# Side-chain replacements in a minibinder for a bacterial peroxiredoxin

The starting design was a helical minibinder of 86 residues, modelled against a bacterial thioredoxin-dependent peroxiredoxin. Every structure and binding outcome described here was predicted, and none was measured.

Target sequence: MSDNNGTQVGARAPDFTLKDGQGAEWRLSDGRGKVTVLLFYPGDETPVCTRQMCSVRDRWGDYSELGAEVVGISTDTVESHRQFAEHHGLPLRLLADVGGRVSKTYNATSWLPNRSARAVFVIDAQGIIRYRKVQPLSLFRPKDEEIIAAIRAAQGDA

Starting binder sequence: SHRLKRYARRLGGGLDKEMRRLLDDLVDALEDGDYDRAIDIMNEMMEKAKKKRKEIRVILRVLERWMKENGIEEDDHFIEMKKYYL

Computed backbone of the complex, before any changes:
Amino acid sequence: MSDNNGTQVGARAPDFTLKDGQGAEWRLSDGRGKVTVLLFYPGDETPVCTRQMCSVRDRWGDYSELGAEVVGISTDTVESHRQFAEHHGLPLRLLADVGGRVSKTYNATSWLPNRSARAVFVIDAQGIIRYRKVQPLSLFRPKDEEIIAAIRAAQGDA
Amino acid sequence: SHRLKRYARRLGGGLDKEMRRLLDDLVDALEDGDYDRAIDIMNEMMEKAKKKRKEIRVILRVLERWMKENGIEEDDHFIEMKKYYL
Repeated sequence: MSDNNGTQVGARAPDFTLKDGQGAEWRLSDGRGKVTVLLFYPGDETPVCTRQMCSVRDRWGDYSELGAEVVGISTDTVESHRQFAEHHGLPLRLLADVGGRVSKTYNATSWLPNRSARAVFVIDAQGIIRYRKVQPLSLFRPKDEEIIAAIRAAQGDA
Repeated sequence: SHRLKRYARRLGGGLDKEMRRLLDDLVDALEDGDYDRAIDIMNEMMEKAKKKRKEIRVILRVLERWMKENGIEEDDHFIEMKKYYL
């Protein structure tokens, strides 16, 4: 996979603002001072994406204890995200990247047009990408244990 | 399984040597359950394929067979990819 200069491990994470499922704006740079996890996924209410988000929900205590902010990102609409989160009791913000601009900036695009890949980025308190995994085919659910380990490493707790 | 490797080799017969090697490595990673390695191999194959339909079709068919052999339900996005490329 060819990485661009803006999103490889060690790069400063490109800033962006997107609306969440409640219509509120969320800006990446507002989260300086804590670790941020970006979970790109190809679509609401699909089986693998649902299992991934439900796993994050079920492990929410672990993520919360680490003090990390975890957000999901797909090209679905604000309303779709609201419904998806309500349907499954999801505690994380789901950000609406309608048109896929943030996904393209992060090189987190699917082999299908106009869809995000399944991807994980862990961004440290200074805004530097410390972990990156991109799956353009979106076949495999990320393991919470790997994400949690990446959060700890980004905090310097390894 | 030995059956997935033989299937992949049949489908990959028209691919160049490096792509055939990557396909073998992909099957090994899938059968080992080493999905991080499988992802890395697929990303390398896709970069080499440069969106060529022939190479993508082989990858999708091998993954389809692997999911069937392991009882893994196909995700809607994988089904959509098959419709788009196959």

The binder met the target mainly through helices 3, 4 and 5. Its Met46, Ile56, Met81, Tyr84 and Tyr85 gathered around the target loop carrying Trp111, Leu112 and Pro113. Binder residues including Tyr35, Ile39, Met42 and Trp66 covered a second hydrophobic patch, at the target's Leu139 and Phe140. Asp75 and Asp76 lay against the target's Thr46 to Val48, while Asp36 and Glu80 formed salt bridges with its Lys133 and Arg115, respectively.

Each trial made one or two replacements in the parent, meaning the best design up to that point, and was compared with it.

## Trial 1: p.Ile39Ala and p.Glu47Lys

With p.Ile39Ala and p.Glu47Lys, both in helix 3, predicted binding was stronger. Ile39 had rested on the target's Gln135 and Phe140, whereas the smaller alanine met Pro136 and Phe140. Glu47 had made no lasting contact, and the lysine only grazed the target's Ser2 and Asp3.

The surrounding packing also shifted. The binder's Met42, Leu63 and Phe78 left the target's Leu139, Met42 gained Trp111 and Pro136, and Leu60 reached Trp111. Less bulk at position 39 may have let the helix settle differently, but neither replacement was tested alone. Both were carried forward in the new parent.

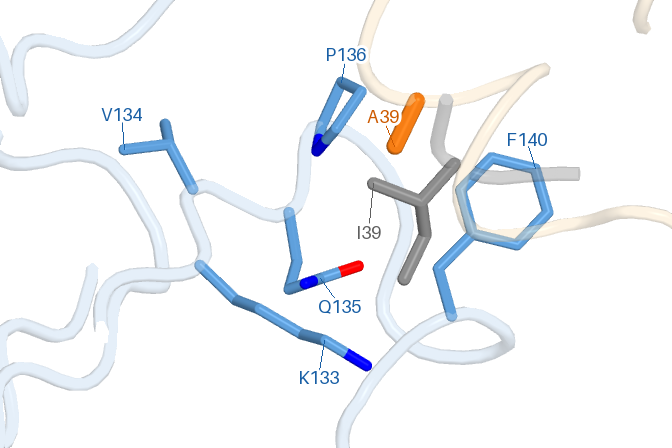
The p.Ile39Ala replacement, with the old side chain in gray, the new one in orange, and target residues, including Gln135, Pro136 and Phe140, in blue. Each close-up shows one of several predicted models, with close polar atoms joined by dashes; the text counts only contacts that most of the models share.

## Trial 2: p.Tyr35Arg

Replacement p.Tyr35Arg, in helix 3, left predicted binding essentially unchanged. In the parent, the tyrosine lay against the target's Leu139 and Phe140. Arginine kept the Phe140 contact and hydrogen-bonded to the backbone of Leu139, while the binder's Ile72 lost touch with that leucine. A long side chain with a polar tip could apparently stand in for the ring, trading some packing for a hydrogen bond. The parent was retained.

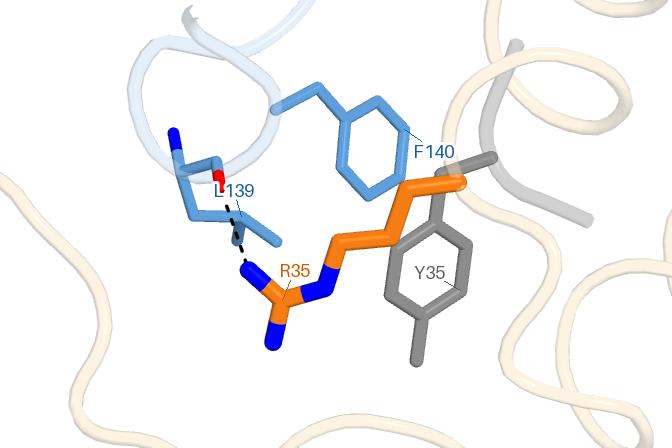
The p.Tyr35Arg replacement beside target residues Leu139 and Phe140.

## Trial 3: p.Lys51Asp

Predicted affinity rose with p.Lys51Asp, in the loop after helix 3. Neither side chain made a steady contact with the target, and the only change noted elsewhere was that the binder's Met42 came away from the target's Leu137. The contacts therefore did not explain the gain, although an acidic residue may have eased repulsion within this lysine-rich stretch of the binder. The variant became the parent.

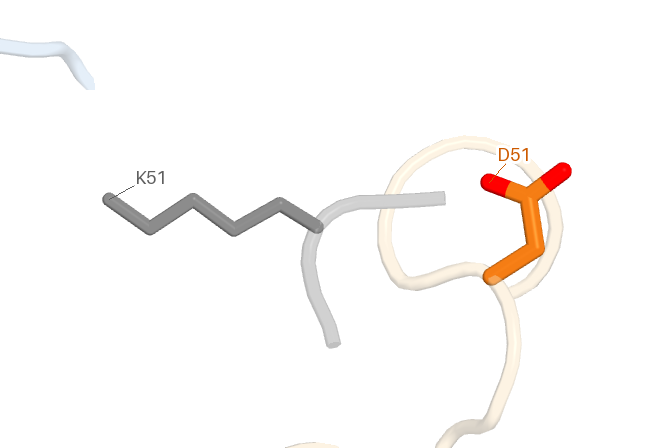
The p.Lys51Asp replacement, with the old binder laid onto the new pose and no target residue near enough to draw.

## Trial 4: p.Leu30Lys and p.Asp36Glu

When p.Leu30Lys in helix 2 was combined with p.Asp36Glu in helix 3, computed binding went down sharply. Leu30 had only brushed the target's Phe140, and lysine likewise skimmed Leu139 and Phe140. Asp36 had paired with the target's Lys133, despite the like charge of Glu146 nearby, but the longer glutamate held no steady contact.

The binder's Met42 also slipped from Trp111 and Pro136 to Leu137, and Met67 displaced Trp66 on the target's Leu139. Asp75 gained a salt bridge to the target's Arg118, which evidently did not compensate. The lost Lys133 pairing or a new charge beside a hydrophobic patch could each have contributed. Both replacements were discarded.

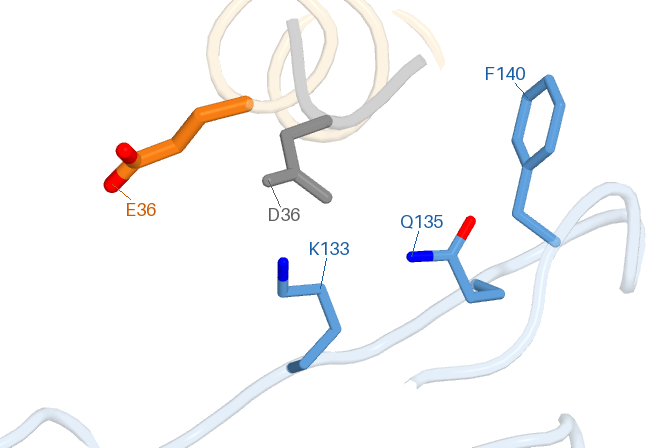
The p.Asp36Glu replacement with target residues Lys133, Gln135 and Phe140.

## Trial 5: p.Met42Phe

The variant carrying p.Met42Phe, in helix 3, ranked far lower than the parent. Methionine had touched the target's Trp111, Pro136 and Phe140, linking the two hydrophobic patches. With phenylalanine, the binder could not be placed reliably, so its contacts were unknown. The ring preserved hydrophobicity but was probably too broad and rigid for a space that suited a slender, flexible chain. Met42 was kept.

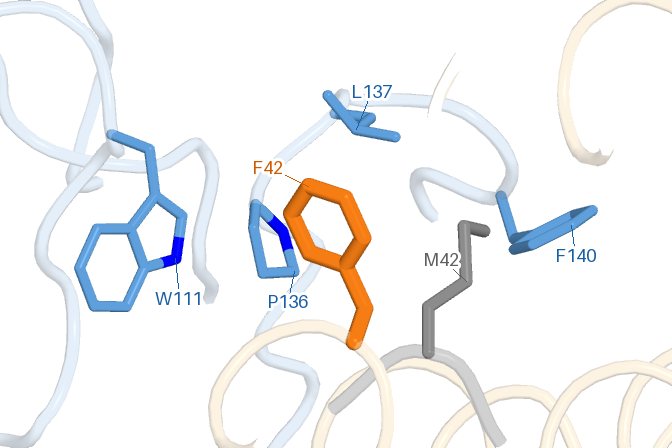
The p.Met42Phe replacement among target residues Trp111, Pro136, Leu137 and Phe140.

## Trial 6: p.Ile56Thr

In helix 4, p.Ile56Thr gave weaker predicted binding. Both side chains lay against the target's Trp111, so a lost contact could not account for the result. Threonine is branched like isoleucine but smaller and partly polar, and it presumably offered the tryptophan ring a poorer hydrophobic surface. The replacement was not adopted.

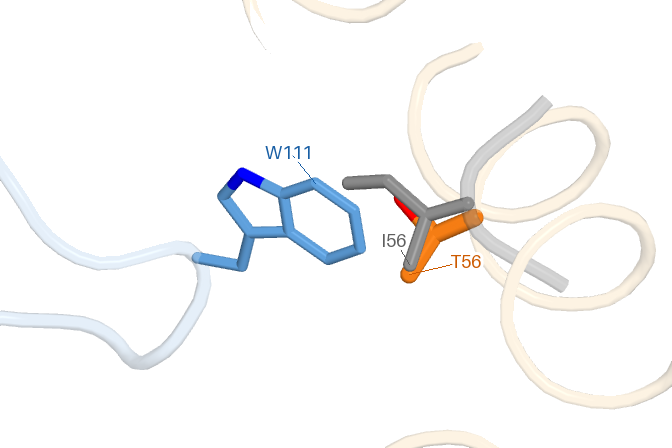
The p.Ile56Thr replacement next to target residue Trp111.

## Trial 7: p.Tyr85Lys

Predicted affinity fell steeply with p.Tyr85Lys, near the end of helix 5. Tyrosine had engaged the target's Trp111 in two ways, by packing against it and by hydrogen-bonding to its backbone. The lysine variant yielded no trustworthy model of the complex. Lysine can donate hydrogen bonds, but it lacks a ring to hold the donor in position and cover the tryptophan, which may explain the loss. The parent stood.

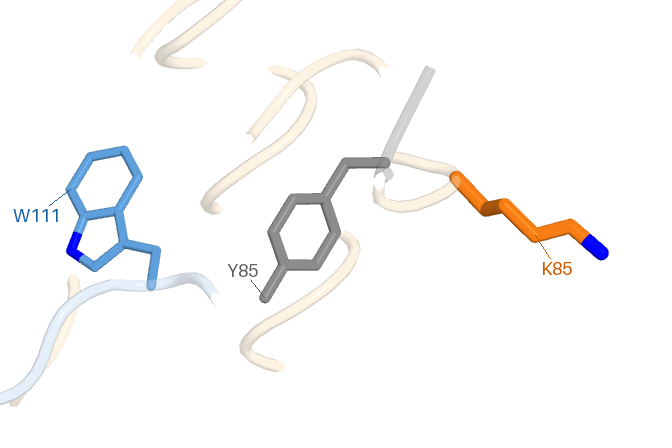
The p.Tyr85Lys replacement near target residue Trp111, with the variant laid onto the earlier design's pose.

## Trial 8: p.Tyr85Arg

At the same position, p.Tyr85Arg greatly reduced predicted binding. The binder's placement was again uncertain, and nothing could be identified in place of tyrosine's two interactions with the target's Trp111. Arginine has a flat end that can stack on aromatic rings, yet it was no remedy here. Together, the two variants suggested that this site preferred a neutral aromatic residue to a flexible, positive one. Tyr85 remained.

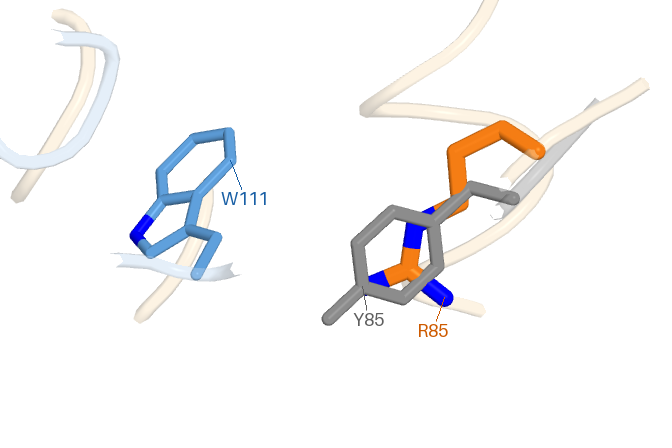
The p.Tyr85Arg replacement alongside target residue Trp111.

## Trial 9: p.Glu44Lys and p.Asp75Pro

Pairing p.Glu44Lys in helix 3 with p.Asp75Pro in the loop before helix 5 made predicted binding much weaker. Glu44 had no regular partner on the target, whereas Asp75 had rested on Val48 and hydrogen-bonded to Ser138. No dependable arrangement emerged for the variant. Proline cannot make that side-chain bond and restricts the backbone, making it the likelier cause, but the charge reversal at position 44 could not be excluded. Neither replacement was kept.

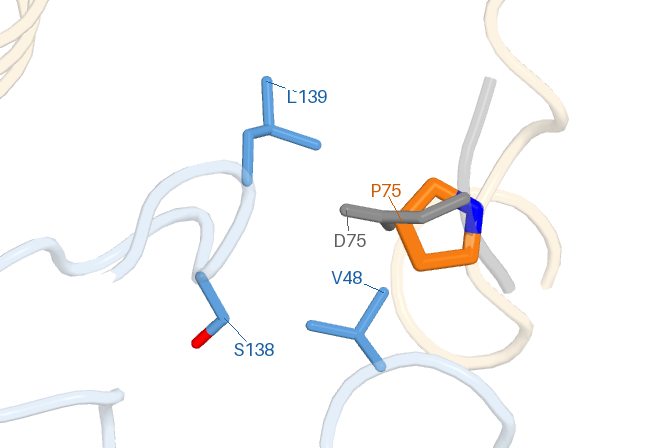
The p.Asp75Pro replacement with target residues Val48, Ser138 and Leu139.

## Trial 10: p.Met42Gln

Computed binding dropped a long way with p.Met42Gln, in helix 3. Where methionine had packed against the target's Trp111, Pro136 and Phe140, glutamine made only glancing contact with Trp111, Leu137 and Phe140. The binder's Asp75 lost its hydrogen bond to Ser138, Phe78 left Leu137, and Leu63 took over from Trp66 on Leu139.

Glutamine resembles methionine in length and flexibility but is polar. Considered with the phenylalanine result, this implied that position 42 needed both a suitable shape and a hydrophobic surface. The parent was retained.

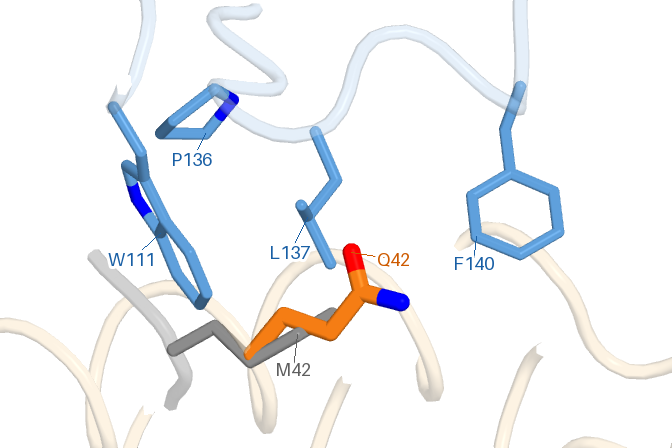
The p.Met42Gln replacement among target residues Trp111, Pro136, Leu137 and Phe140.

## Trial 11: p.Met42Phe and p.Met81Tyr

A variant with p.Met42Phe in helix 3 and p.Met81Tyr in helix 5 ranked much lower. In the parent, both methionines touched the target's Trp111, with Met42 also reaching Pro136 and Phe140, and Met81 reaching Leu112. The new complex could not be modelled with confidence. Because p.Met42Phe had done similar damage alone, the trial showed only that tyrosine at position 81 did not rescue it. The pair was set aside.

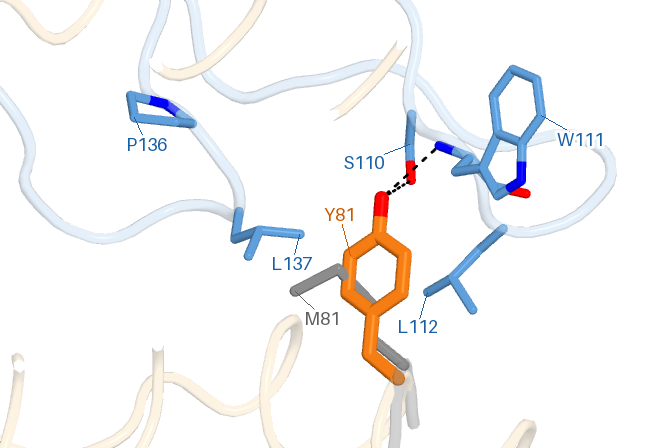
The p.Met81Tyr replacement with nearby target residues, including Trp111, Leu112 and Leu137.

## Trial 12: p.Asp76Asn

Predicted binding was reduced by p.Asp76Asn, at the start of helix 5. Aspartate had sat against the target's Pro47, while asparagine only skimmed Thr46 and Pro47. The binder's Trp66 left the target's Leu139, though Met67 and Phe78 gained it and Ala39 reached Gln135. Since the two side chains are almost the same size, the negative charge probably mattered. Pro47 lies at the beginning of a target helix, where exposed backbone NH groups tend to favor a carboxylate. Asp76 was kept.

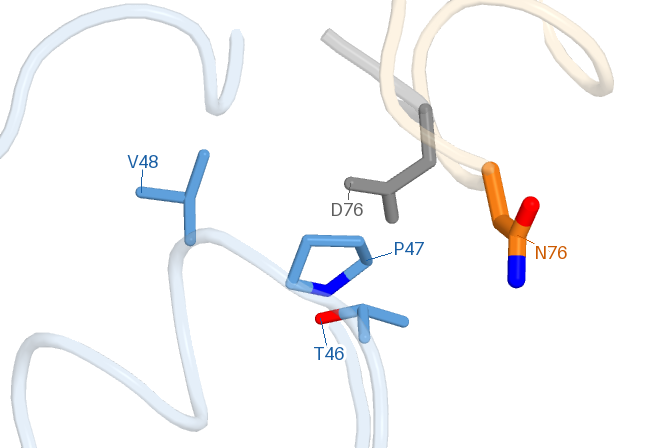
The p.Asp76Asn replacement beside target residues Thr46, Pro47 and Val48.

## Trial 13: p.Asp76His

With p.Asp76His at the same site, predicted affinity fell. Histidine, like asparagine, exchanged the packing on the target's Pro47 for a light touch on Thr46 and Pro47, and the binder's Trp66 again left Leu139. The two replacements differed in size but both removed the carboxylate, supporting the inference that charge helped seat this residue. The parent was unchanged.

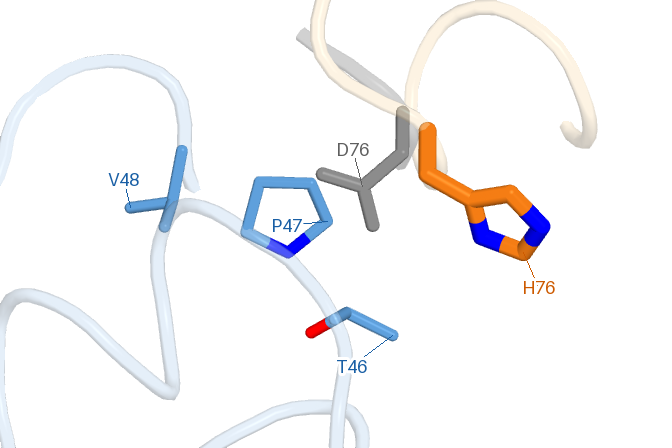
The p.Asp76His replacement beside target residues Thr46, Pro47 and Val48.

## Trial 14: p.Tyr35Val and p.Met81Asp

Together, p.Tyr35Val in helix 3 and p.Met81Asp in helix 5 sent computed binding far down. Tyr35 had covered the target's Phe140, and Met81 its Trp111 and Leu112. The variant had no reliable placement. Aspartate would bring a charge against hydrophobic side chains, and valine might lack the reach that tyrosine and arginine shared. Either could have been responsible, and neither was carried forward.

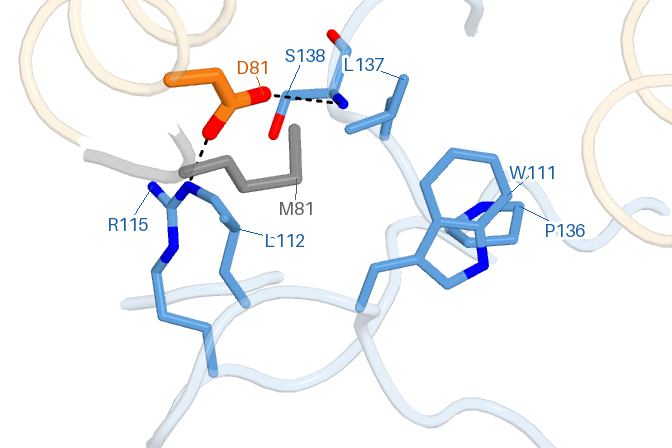
The p.Met81Asp replacement with surrounding target residues, including Trp111, Leu112 and Arg115.

## Trial 15: p.His77Glu

Predicted binding was improved by p.His77Glu, in helix 5. Histidine had rested on the target's Pro42 and hydrogen-bonded to Ser110. Glutamate gave up both contacts, lay against Val48 instead and formed a salt bridge with Arg118. Pairing with this positive target residue was apparently worth more than the interactions surrendered. The variant became the parent.

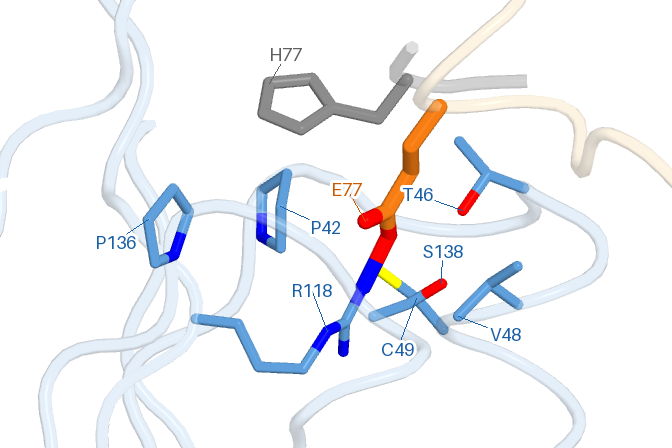
The p.His77Glu replacement with target residues including Pro42, Val48 and Arg118.

## Trial 16: p.Asp40Asn

Replacement p.Asp40Asn, in helix 3, made no appreciable difference to predicted binding. Neither residue held a steady contact with the target. The same chemical change had been costly at position 76, but here the carboxylate seemed to have no partner to lose. The parent was retained.

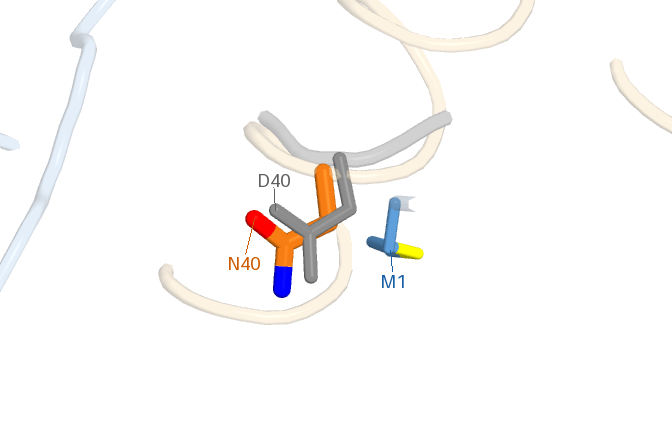
The p.Asp40Asn replacement near target residue Met1.

## The resulting design

The best design came from trial 15 and carried p.Ile39Ala, p.Glu47Lys, p.Lys51Asp and p.His77Glu. It ranked far higher than the starting design, and its interface was predicted with confidence.

Final binder sequence: SHRLKRYARRLGGGLDKEMRRLLDDLVDALEDGDYDRAADIMNEMMKKAKDKRKEIRVILRVLERWMKENGIEEDDEFIEMKKYYL

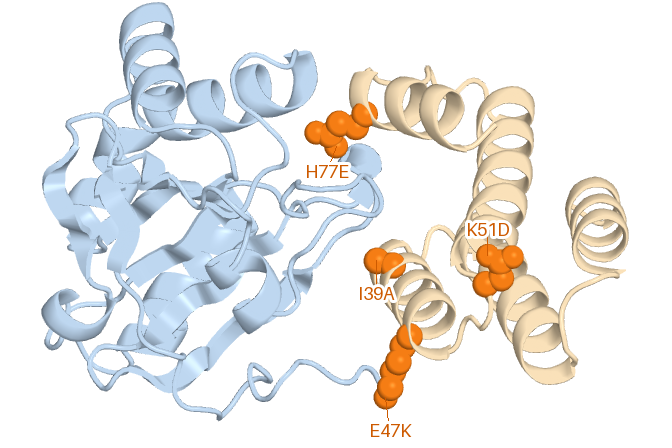
The whole final complex, with the target in pale blue, the binder in pale orange and the side chains that differ from the start as orange spheres.

## What the target wants from a binder

The predictions favored close hydrophobic packing around the target's Trp111, supplied by the binder's Met42, Met46, Ile56, Ile59, Met81 and Tyr85. Position 42 called for a flexible, nonpolar chain that also reached Pro136 and Phe140. Position 56 preferred isoleucine to the smaller, more polar threonine, and position 85 favored tyrosine, with its ring and its hydrogen bond to the target backbone. The binder's Leu63, Trp66 and Phe78 covered Leu137 and Leu139, while position 35 accepted either tyrosine or arginine against Phe140.

Around this core, the models favored well-placed acidic residues. The binder's Asp76 packed on Pro47 and Val48 and hydrogen-bonded to the Val48 backbone, and Glu77 paired with Arg118. Asp36, Asp75 and Glu80 engaged the target's Lys133, Ser138 and Arg115, respectively, though none was tested alone. Aspartate was also preferred to lysine at position 51, for reasons the interface did not reveal.

The predictions argued against a bulky ring or polar amide at position 42, threonine at 56, a positive side chain at 85, and loss of the negative charge at 76. Lysine at 30 or 44, valine at 35, glutamate at 36, proline at 75, and tyrosine or aspartate at 81 warranted caution, but were seen only in unfavorable pairs.